# Recognizing the C-terminal helix of a Cystobacterineae protein

The target is a ubiquitin-like domain-containing protein from Cystobacterineae, and the sequence used here may be just one domain of it.

Target sequence: MLCFRVLRNGEHLTTAGLPDFGVLHTILSWVRRPDDETSAIPEFTLHVGGSEGREYREHLTWCDANIRTGDVLTVEVREDLEADPPKERRRDPEAGLDDVSRLRLQKTRLEKLLAEVDAELRERGAA

The site runs along its C-terminal helix, where a stripe of leucine and valine is bordered by charged side chains. An 88-residue minibinder meets it with two helices and nearby loops.

Starting binder: GPYVRDPSGDPVVERLLAQFAEMFGIDGIEIRNDASPETLLEMLRDAVERLPAAVERGRIVTRRLAQRALREAAREHGVDIVLLDDDQ

Backbone model:
């Protein structure tokens, strides 16, 4: 299957791949926060992940790693490998929804949770 | 599902905390002190009450906003809470 074989300084980190439709990505991020006057060390993070399933709602992670200045990352696009099992799979119930639908869904879920907590407090107070 | 550690062992409290964590993609919630089940429910109510007001103003509640609301409610109720996630 088509895979990304990812190495750091020649050391294998992960082999990411999907058997069917989806997205594979490798993201190297630099984060520097404006409010951290004591931190002099930039954060570099590597994320190897993807998405699959209906409307790409299933989000997969194979690797999250810290990267330092001087590290060499290698990403090989291969067809002759088997993928590692992902370390995490999360379904995004809100993928593919417009902004209004997302707000309505979230409001309904929060109101439902609040009602359950209120009902439980009332029951315990009435007991 | 999310990890929940509640020393009181109250199954309703644990379920409701897990629902909150699942809703916002929080990996886990750990209660580090011996807060009563009623205190934990009041904490959770206060955290959740803050969030619908943001939605009414047209703001999506993010994981970080939900975490902040829960931490602030825990502080106000004397609950020692740890939220487990991959982010710092």

Every statement about binding here rests on computation, and neither structures nor outcomes are measured. Each design alters the working design, the best so far, and is compared with it. Changes are carried forward only where stated. All changes are in the binder, and residues numbered above 88 always belong to the target.

## Along the binder's second helix

The change p.Val55Leu is predicted to impair binding severely. Binder Val55 rests against target Lys107, and with leucine the model cannot place the binder reliably. The longer side chain may fit poorly in this particular setting, but no dependable structure shows why.

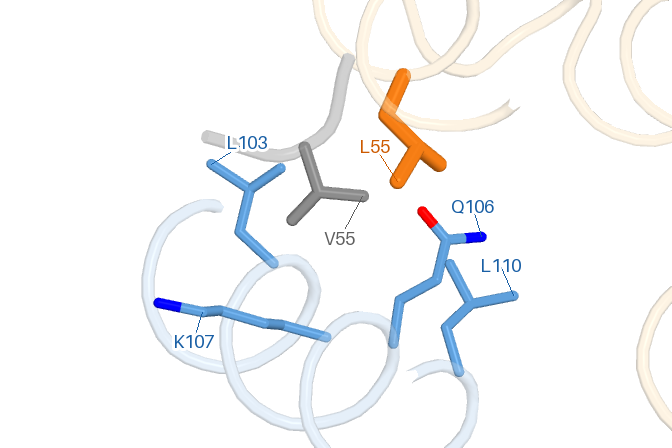
The p.Val55Leu variant on the earlier pose, with the old side chain gray, the new one orange, and target Leu103, Gln106, Lys107 and Leu110 blue. In every panel, a dashed line is a polar contact in that particular model; the text follows the consensus of the predictions, so the two can differ.

With p.Glu42Arg, the design ranks higher and becomes the working design. Arginine keeps glutamate's contact with target Leu121 and adds a hydrogen bond to the backbone of Ala126, a residue that binder Glu38 now touches too. Arginine is long and can donate hydrogen bonds, which probably lets it secure the target's tail.

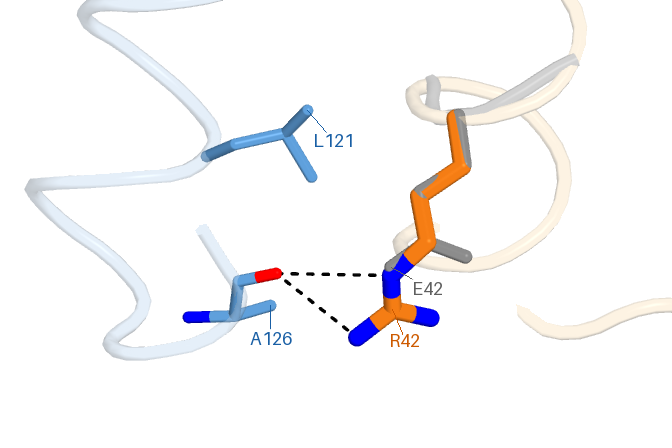
The change p.Glu42Arg beside target Leu121 and Ala126.

The modelled interaction gets weaker with p.Leu41Ile. Binder Leu41 lies against target Glu120, Leu121 and Arg124, whereas isoleucine loses Glu120, perhaps because it branches closer to the backbone. A new hydrogen bond from binder Gln19 to Glu116 and a contact from binder Arg45 to Val117 do not compensate.

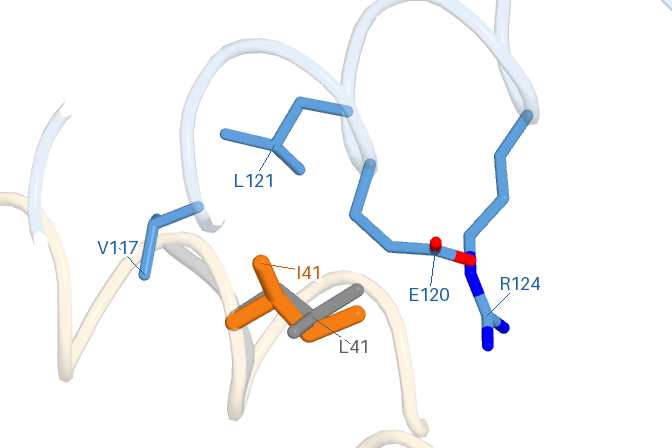
The change p.Leu41Ile among target Val117, Glu120, Leu121 and Arg124.

## The middle of the target helix

A design carrying p.Gln19Ser and p.Leu84Tyr is far less likely to bind, by the model. In the working design, Gln19 on the first helix only grazes target Leu113 and Glu116, and Leu84 on the third strand has no lasting target partner. The variant has no reliable placement, which such sparse contacts do not explain.

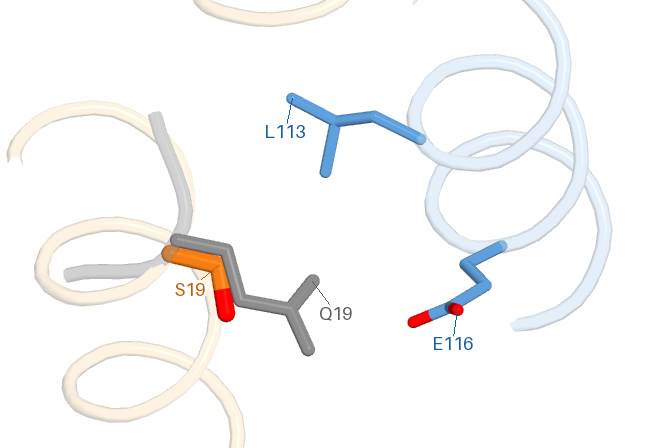
The p.Gln19Ser change on the earlier pose, near target Leu113 and Glu116.

Together, p.Leu44Trp and p.Val48Phe are predicted to impair binding. From the second helix, binder Leu44 meets target Val117, while binder Val48 meets Leu110, Leu113 and Leu114. With both aromatic rings present, the binding arrangement becomes uncertain. Crowding between the helices is plausible, although either change could be responsible.

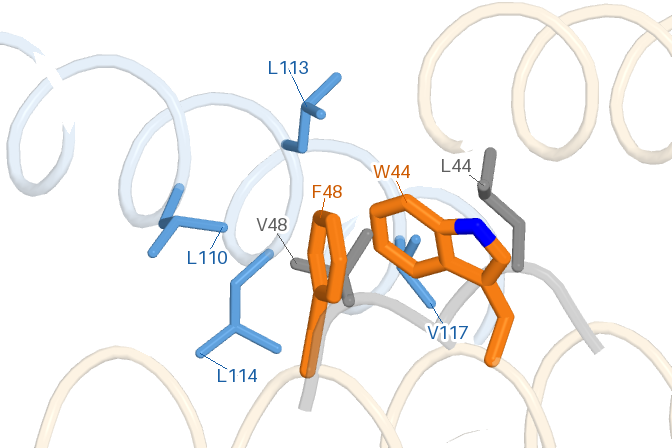
The changes p.Leu44Trp and p.Val48Phe with target Leu110, Leu113, Leu114 and Val117.

## The binder's strands and loops

Predicted binding is essentially unchanged by p.Tyr3Phe. The binder settles somewhat differently, but neither ring on its first strand keeps a contact with the target, so the hydroxyl appears dispensable in this design.

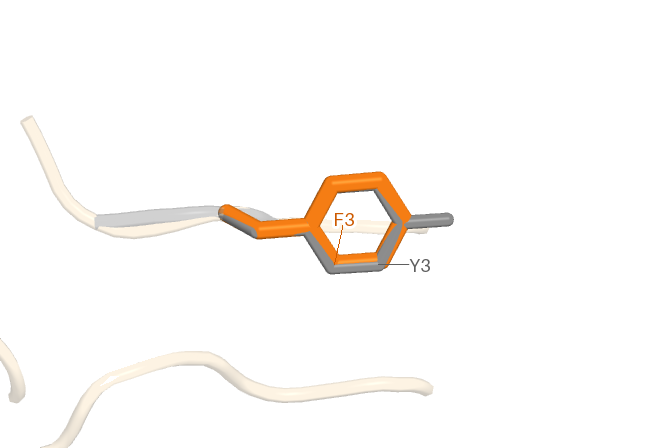
The change p.Tyr3Phe, with no target residue close enough to draw.

The p.Ile60Trp design ranks far lower. Binder Ile60 reaches from a loop to target Arg102 and Leu103, near the start of the helix. Tryptophan leaves the model without a trustworthy complex, possibly because its broad ring is too large for this spot.

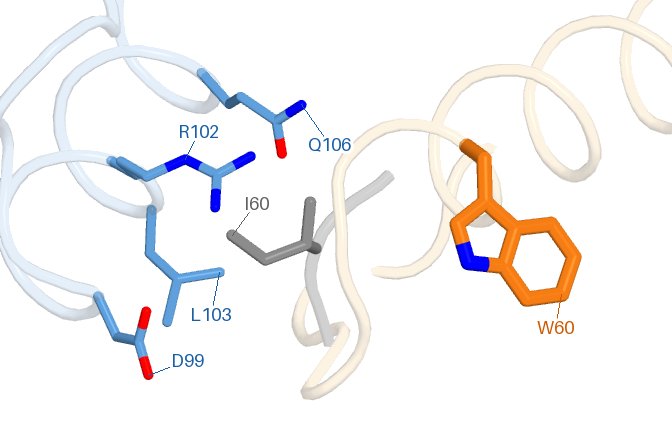
The p.Ile60Trp variant on the earlier pose, beside target Asp99, Arg102, Leu103 and Gln106.

Combining p.Arg32Met with p.Leu84Pro leaves the ranking about level. Neither the loop position, 32, nor the strand position, 84, engages the target consistently before or after. Elsewhere, binder Arg45 gains a hydrogen bond to the Ala127 backbone and binder Glu56 a salt bridge with Lys107, without evident net benefit.

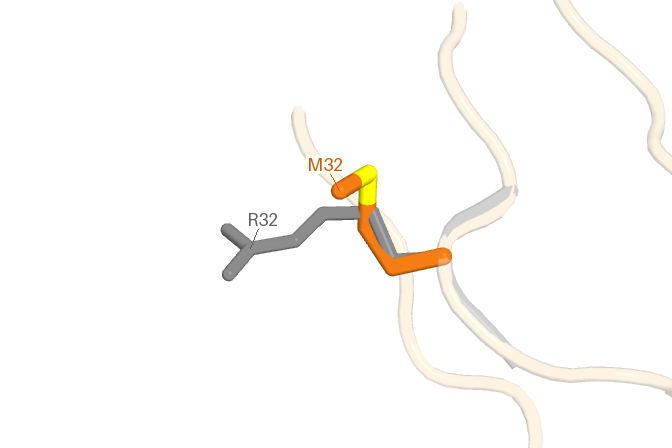
The change p.Arg32Met, with no target residue within drawing range.

After p.Gln88Met, the design is predicted to bind about as well as before. The binder's last residue has no regular target partner as either glutamine or methionine, which probably explains the indifference.

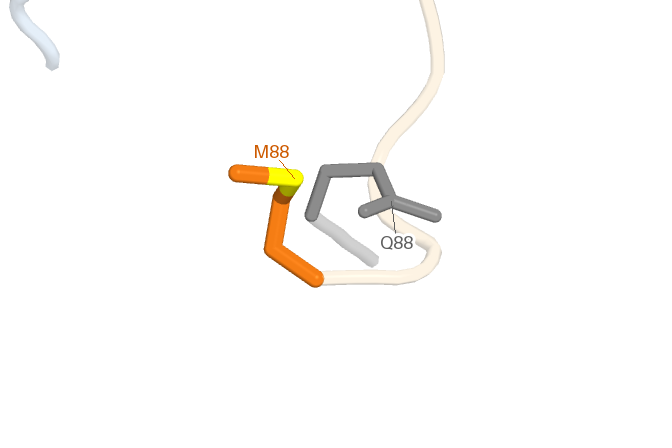
The change p.Gln88Met, with no target residue near enough to show.

## Around target Leu110 and Arg124

The modelled interaction gets much weaker with p.Leu51Ser and p.Leu84Gln. Binder Leu51 covers target Leu110, binder Leu84 holds no target contact, and the variant cannot be positioned with confidence. Trading a hydrophobic contact for a small polar group is the likelier cause, but the paired changes prevent a firm assignment.

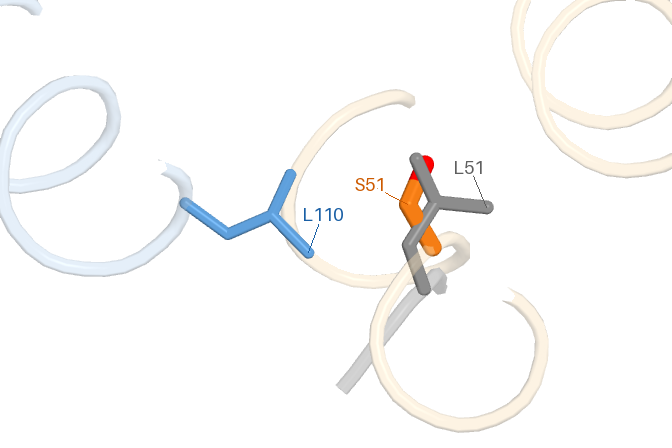
The p.Leu51Ser change on the earlier pose, next to target Leu110.

With p.Asp10Glu, the design is predicted to bind far worse. Asp10, in a binder loop, forms a salt bridge with target Arg124, while the glutamate variant yields no dependable complex. The charge is the same and the side chain only a methylene longer, suggesting that this position needs aspartate's reach or its effect on loop shape.

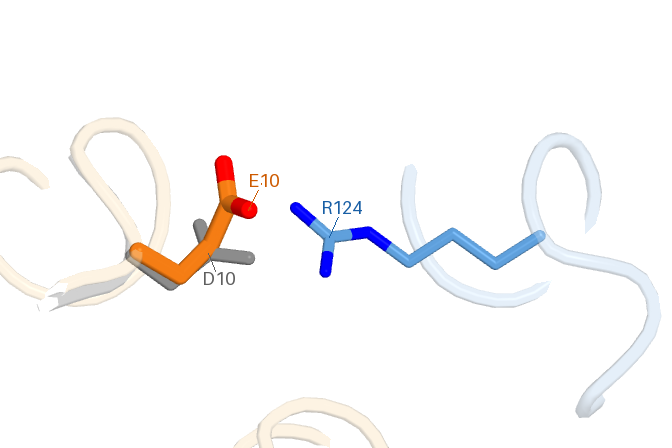
The p.Asp10Glu variant on the earlier pose, beside target Arg124.

The change p.Met23Leu makes little difference to the ranking. On the first helix, leucine retains methionine's contacts with target Arg109 and Leu110 but loses Leu113. Binder Arg45 also exchanges its salt bridge with Asp118 for a hydrogen bond to the Ala127 backbone. Either hydrophobic side chain seems adequate here.

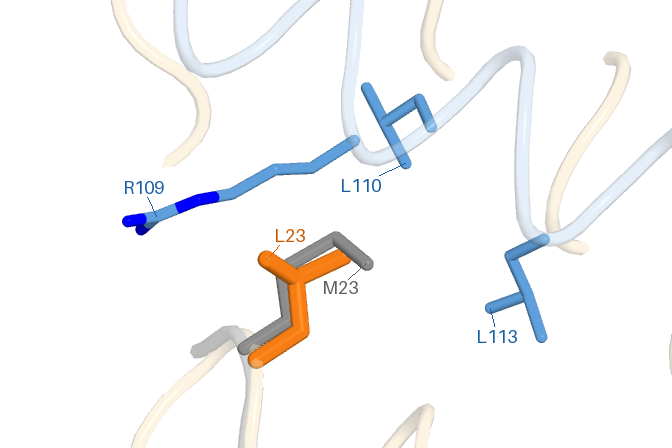
The change p.Met23Leu against target Arg109, Leu110 and Leu113.

## From target Asp118 back to Arg102

The pair p.Glu49Arg and p.Val55Leu is predicted to improve binding, and both enter the working design. Binder residue 49 still touches target Leu114 and now forms a salt bridge with Asp118, as binder Arg45 loses its own. Binder residue 55 keeps Lys107 and trades Leu103 for Gln106 as the binder repositions.

Replacing a negative charge near Asp118 with a positive one plausibly helps, but that change is not tested alone. Since p.Val55Leu by itself ranks far lower in the starting binder, its effect appears to depend on its surroundings, which now include binder Arg42 and Arg49.

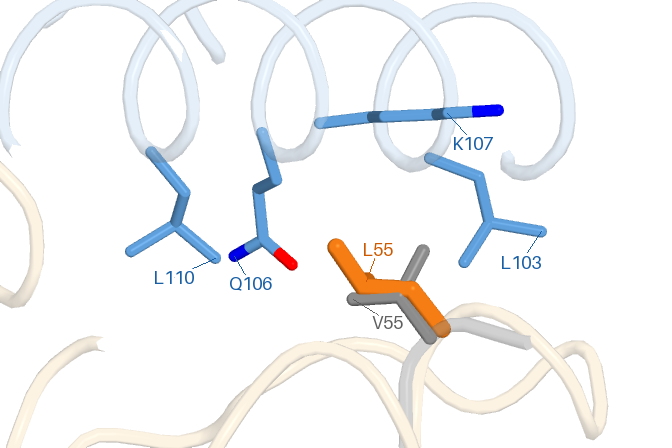
The change p.Val55Leu in the new pose, with target Leu103, Gln106, Lys107 and Leu110.

The p.Ile60Val design is less likely to bind, by the model. Valine still reaches target Leu103 but lets go of Arg102, and the salt bridge from binder Arg15 to Glu116 disappears as well. Taken with the tryptophan result, this suggests a narrow size preference around isoleucine.

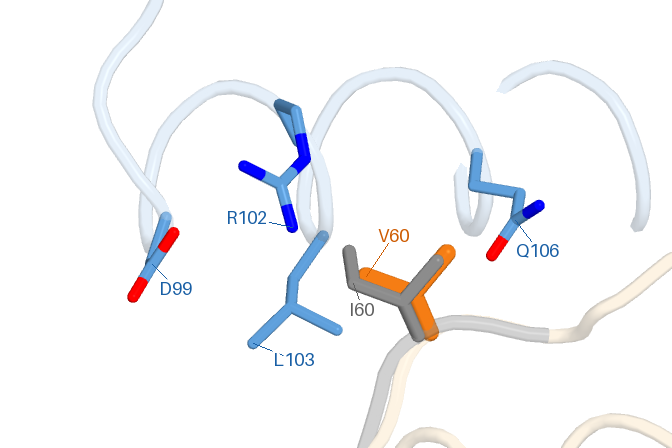
The change p.Ile60Val near target Asp99, Arg102, Leu103 and Gln106.

## The edges of the interface

Introducing p.Tyr3Thr and p.Pro7Val makes the modelled interaction far weaker. In the current working design, binder Tyr3 lies against target Ile27 and hydrogen-bonds to target Ser29, while binder Pro7 brushes target Arg32 and Pro34. The variant has no convincing placement. Loss of the aromatic ring, which phenylalanine preserves, or of proline's constraint on the loop could be responsible.

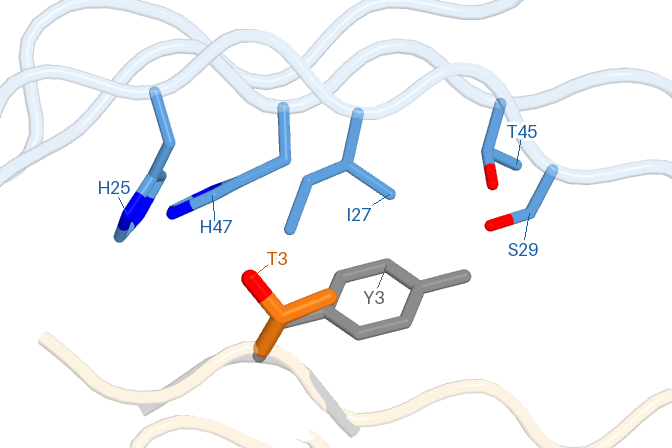
The p.Tyr3Thr change on the earlier pose, with target His25, Ile27, Ser29, Thr45 and His47.

The design with p.Arg42Asp ranks much lower. Arginine touches target Leu121 and Ala126 and bonds to the latter's backbone, whereas aspartate scarcely reaches Leu121. The binder moves, and its Glu38 loses Ala126, although its Arg45 regains the salt bridge with Asp118. Both acidic residues thus fare worse than arginine here, consistent with a need for a long hydrogen-bond donor.

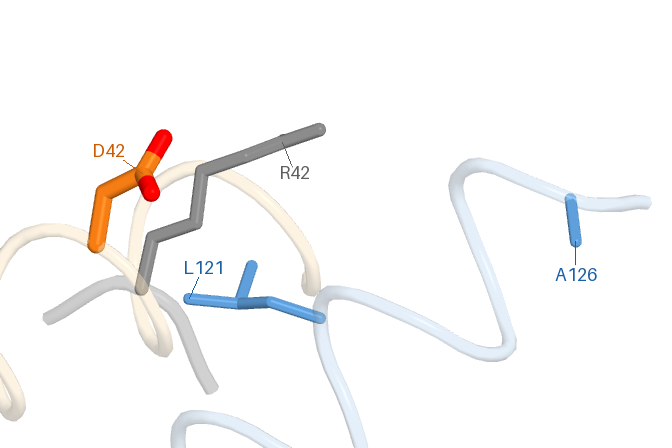
The change p.Arg42Asp beside target Leu121 and Ala126.

Predicted binding holds roughly steady with p.Val12Met and p.Glu56Arg. Binder residue 12 touches target Glu120 in either form, and binder residue 56 has no persistent partner in either model. The salt bridge from binder Arg49 to Asp118 is lost, hinting that the bridge itself is not essential.

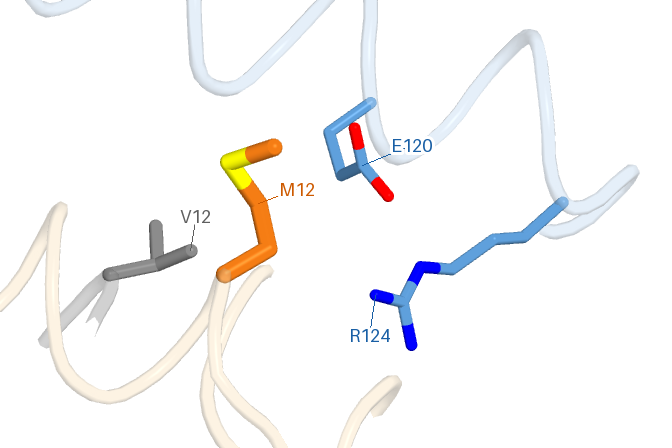
The change p.Val12Met near target Glu120 and Arg124.

## Between target Leu110 and Leu114

With p.Pro52Ile, the design is predicted to bind better, and the change is kept. Proline makes no sustained target contact, whereas isoleucine nestles against Leu110, Glu111 and Leu114. Nearby, binder Arg45 gains contact with Leu114, binder Val48 with Leu110 and binder Leu55 with Leu103, while binder Leu51 leaves Leu110 and binder Arg49 loses its bridge to Asp118. Isoleucine probably fills unused space over the hydrophobic stripe, and removing proline may also make the second helix more regular.

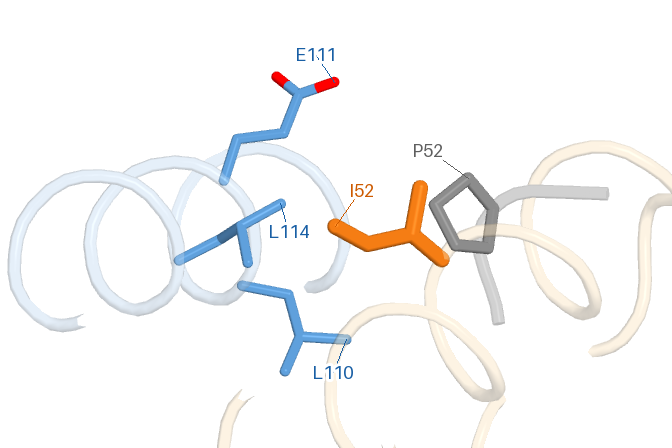
The change p.Pro52Ile with target Leu110, Glu111 and Leu114.

## The interface as a whole

The best design overall carries p.Glu42Arg, p.Glu49Arg, p.Pro52Ile and p.Val55Leu. It ranks far higher than the starting binder, and its interface is predicted with confidence.

Final binder: GPYVRDPSGDPVVERLLAQFAEMFGIDGIEIRNDASPETLLRMLRDAVRRLIAALERGRIVTRRLAQRALREAAREHGVDIVLLDDDQ

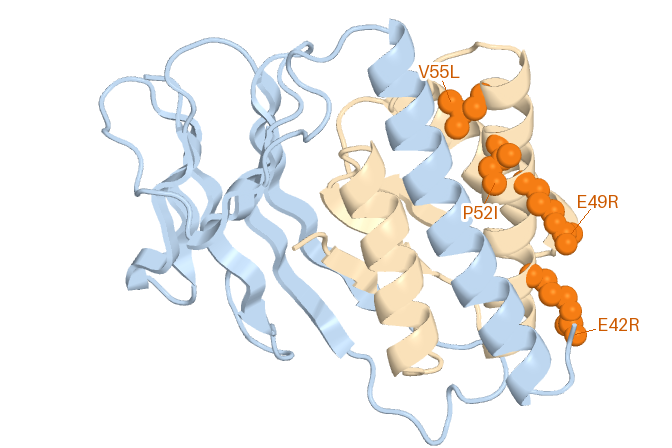
The final complex, with the target pale blue, the binder pale orange and side chains that differ from the start as orange spheres.

The predictions favor continuous, closely fitted cover of the target's hydrophobic stripe from Leu103 to Leu121. On the binder's second helix, this comes from the aliphatic side chains of Leu41, Leu44, Val48, Ile52 and Leu55, the last favored only in designs that also carry Arg42 and Arg49. The binder's first helix adds Leu16, Phe20, Phe24 and methionine or leucine at 23. In the loop after the second helix, Ile60 covers the start of the target helix, and the backbone of Val61 hydrogen-bonds to target Gln106.

Along the polar border, the model prefers aspartate at binder position 10 opposite target Arg124, and arginine at 42 to reach the backbone of Ala126. Arginine at 49, near Asp118, is favored together with Leu55, although its salt bridge does not persist.

The predictions argue against acidic residues at binder position 42, glutamate at 10, isoleucine at 41, and valine or tryptophan at 60. Less certainly, because the changes come in pairs, they disfavor large aromatics at 44 and 48, serine at 19 or 51, and the joint loss of binder Tyr3 and Pro7.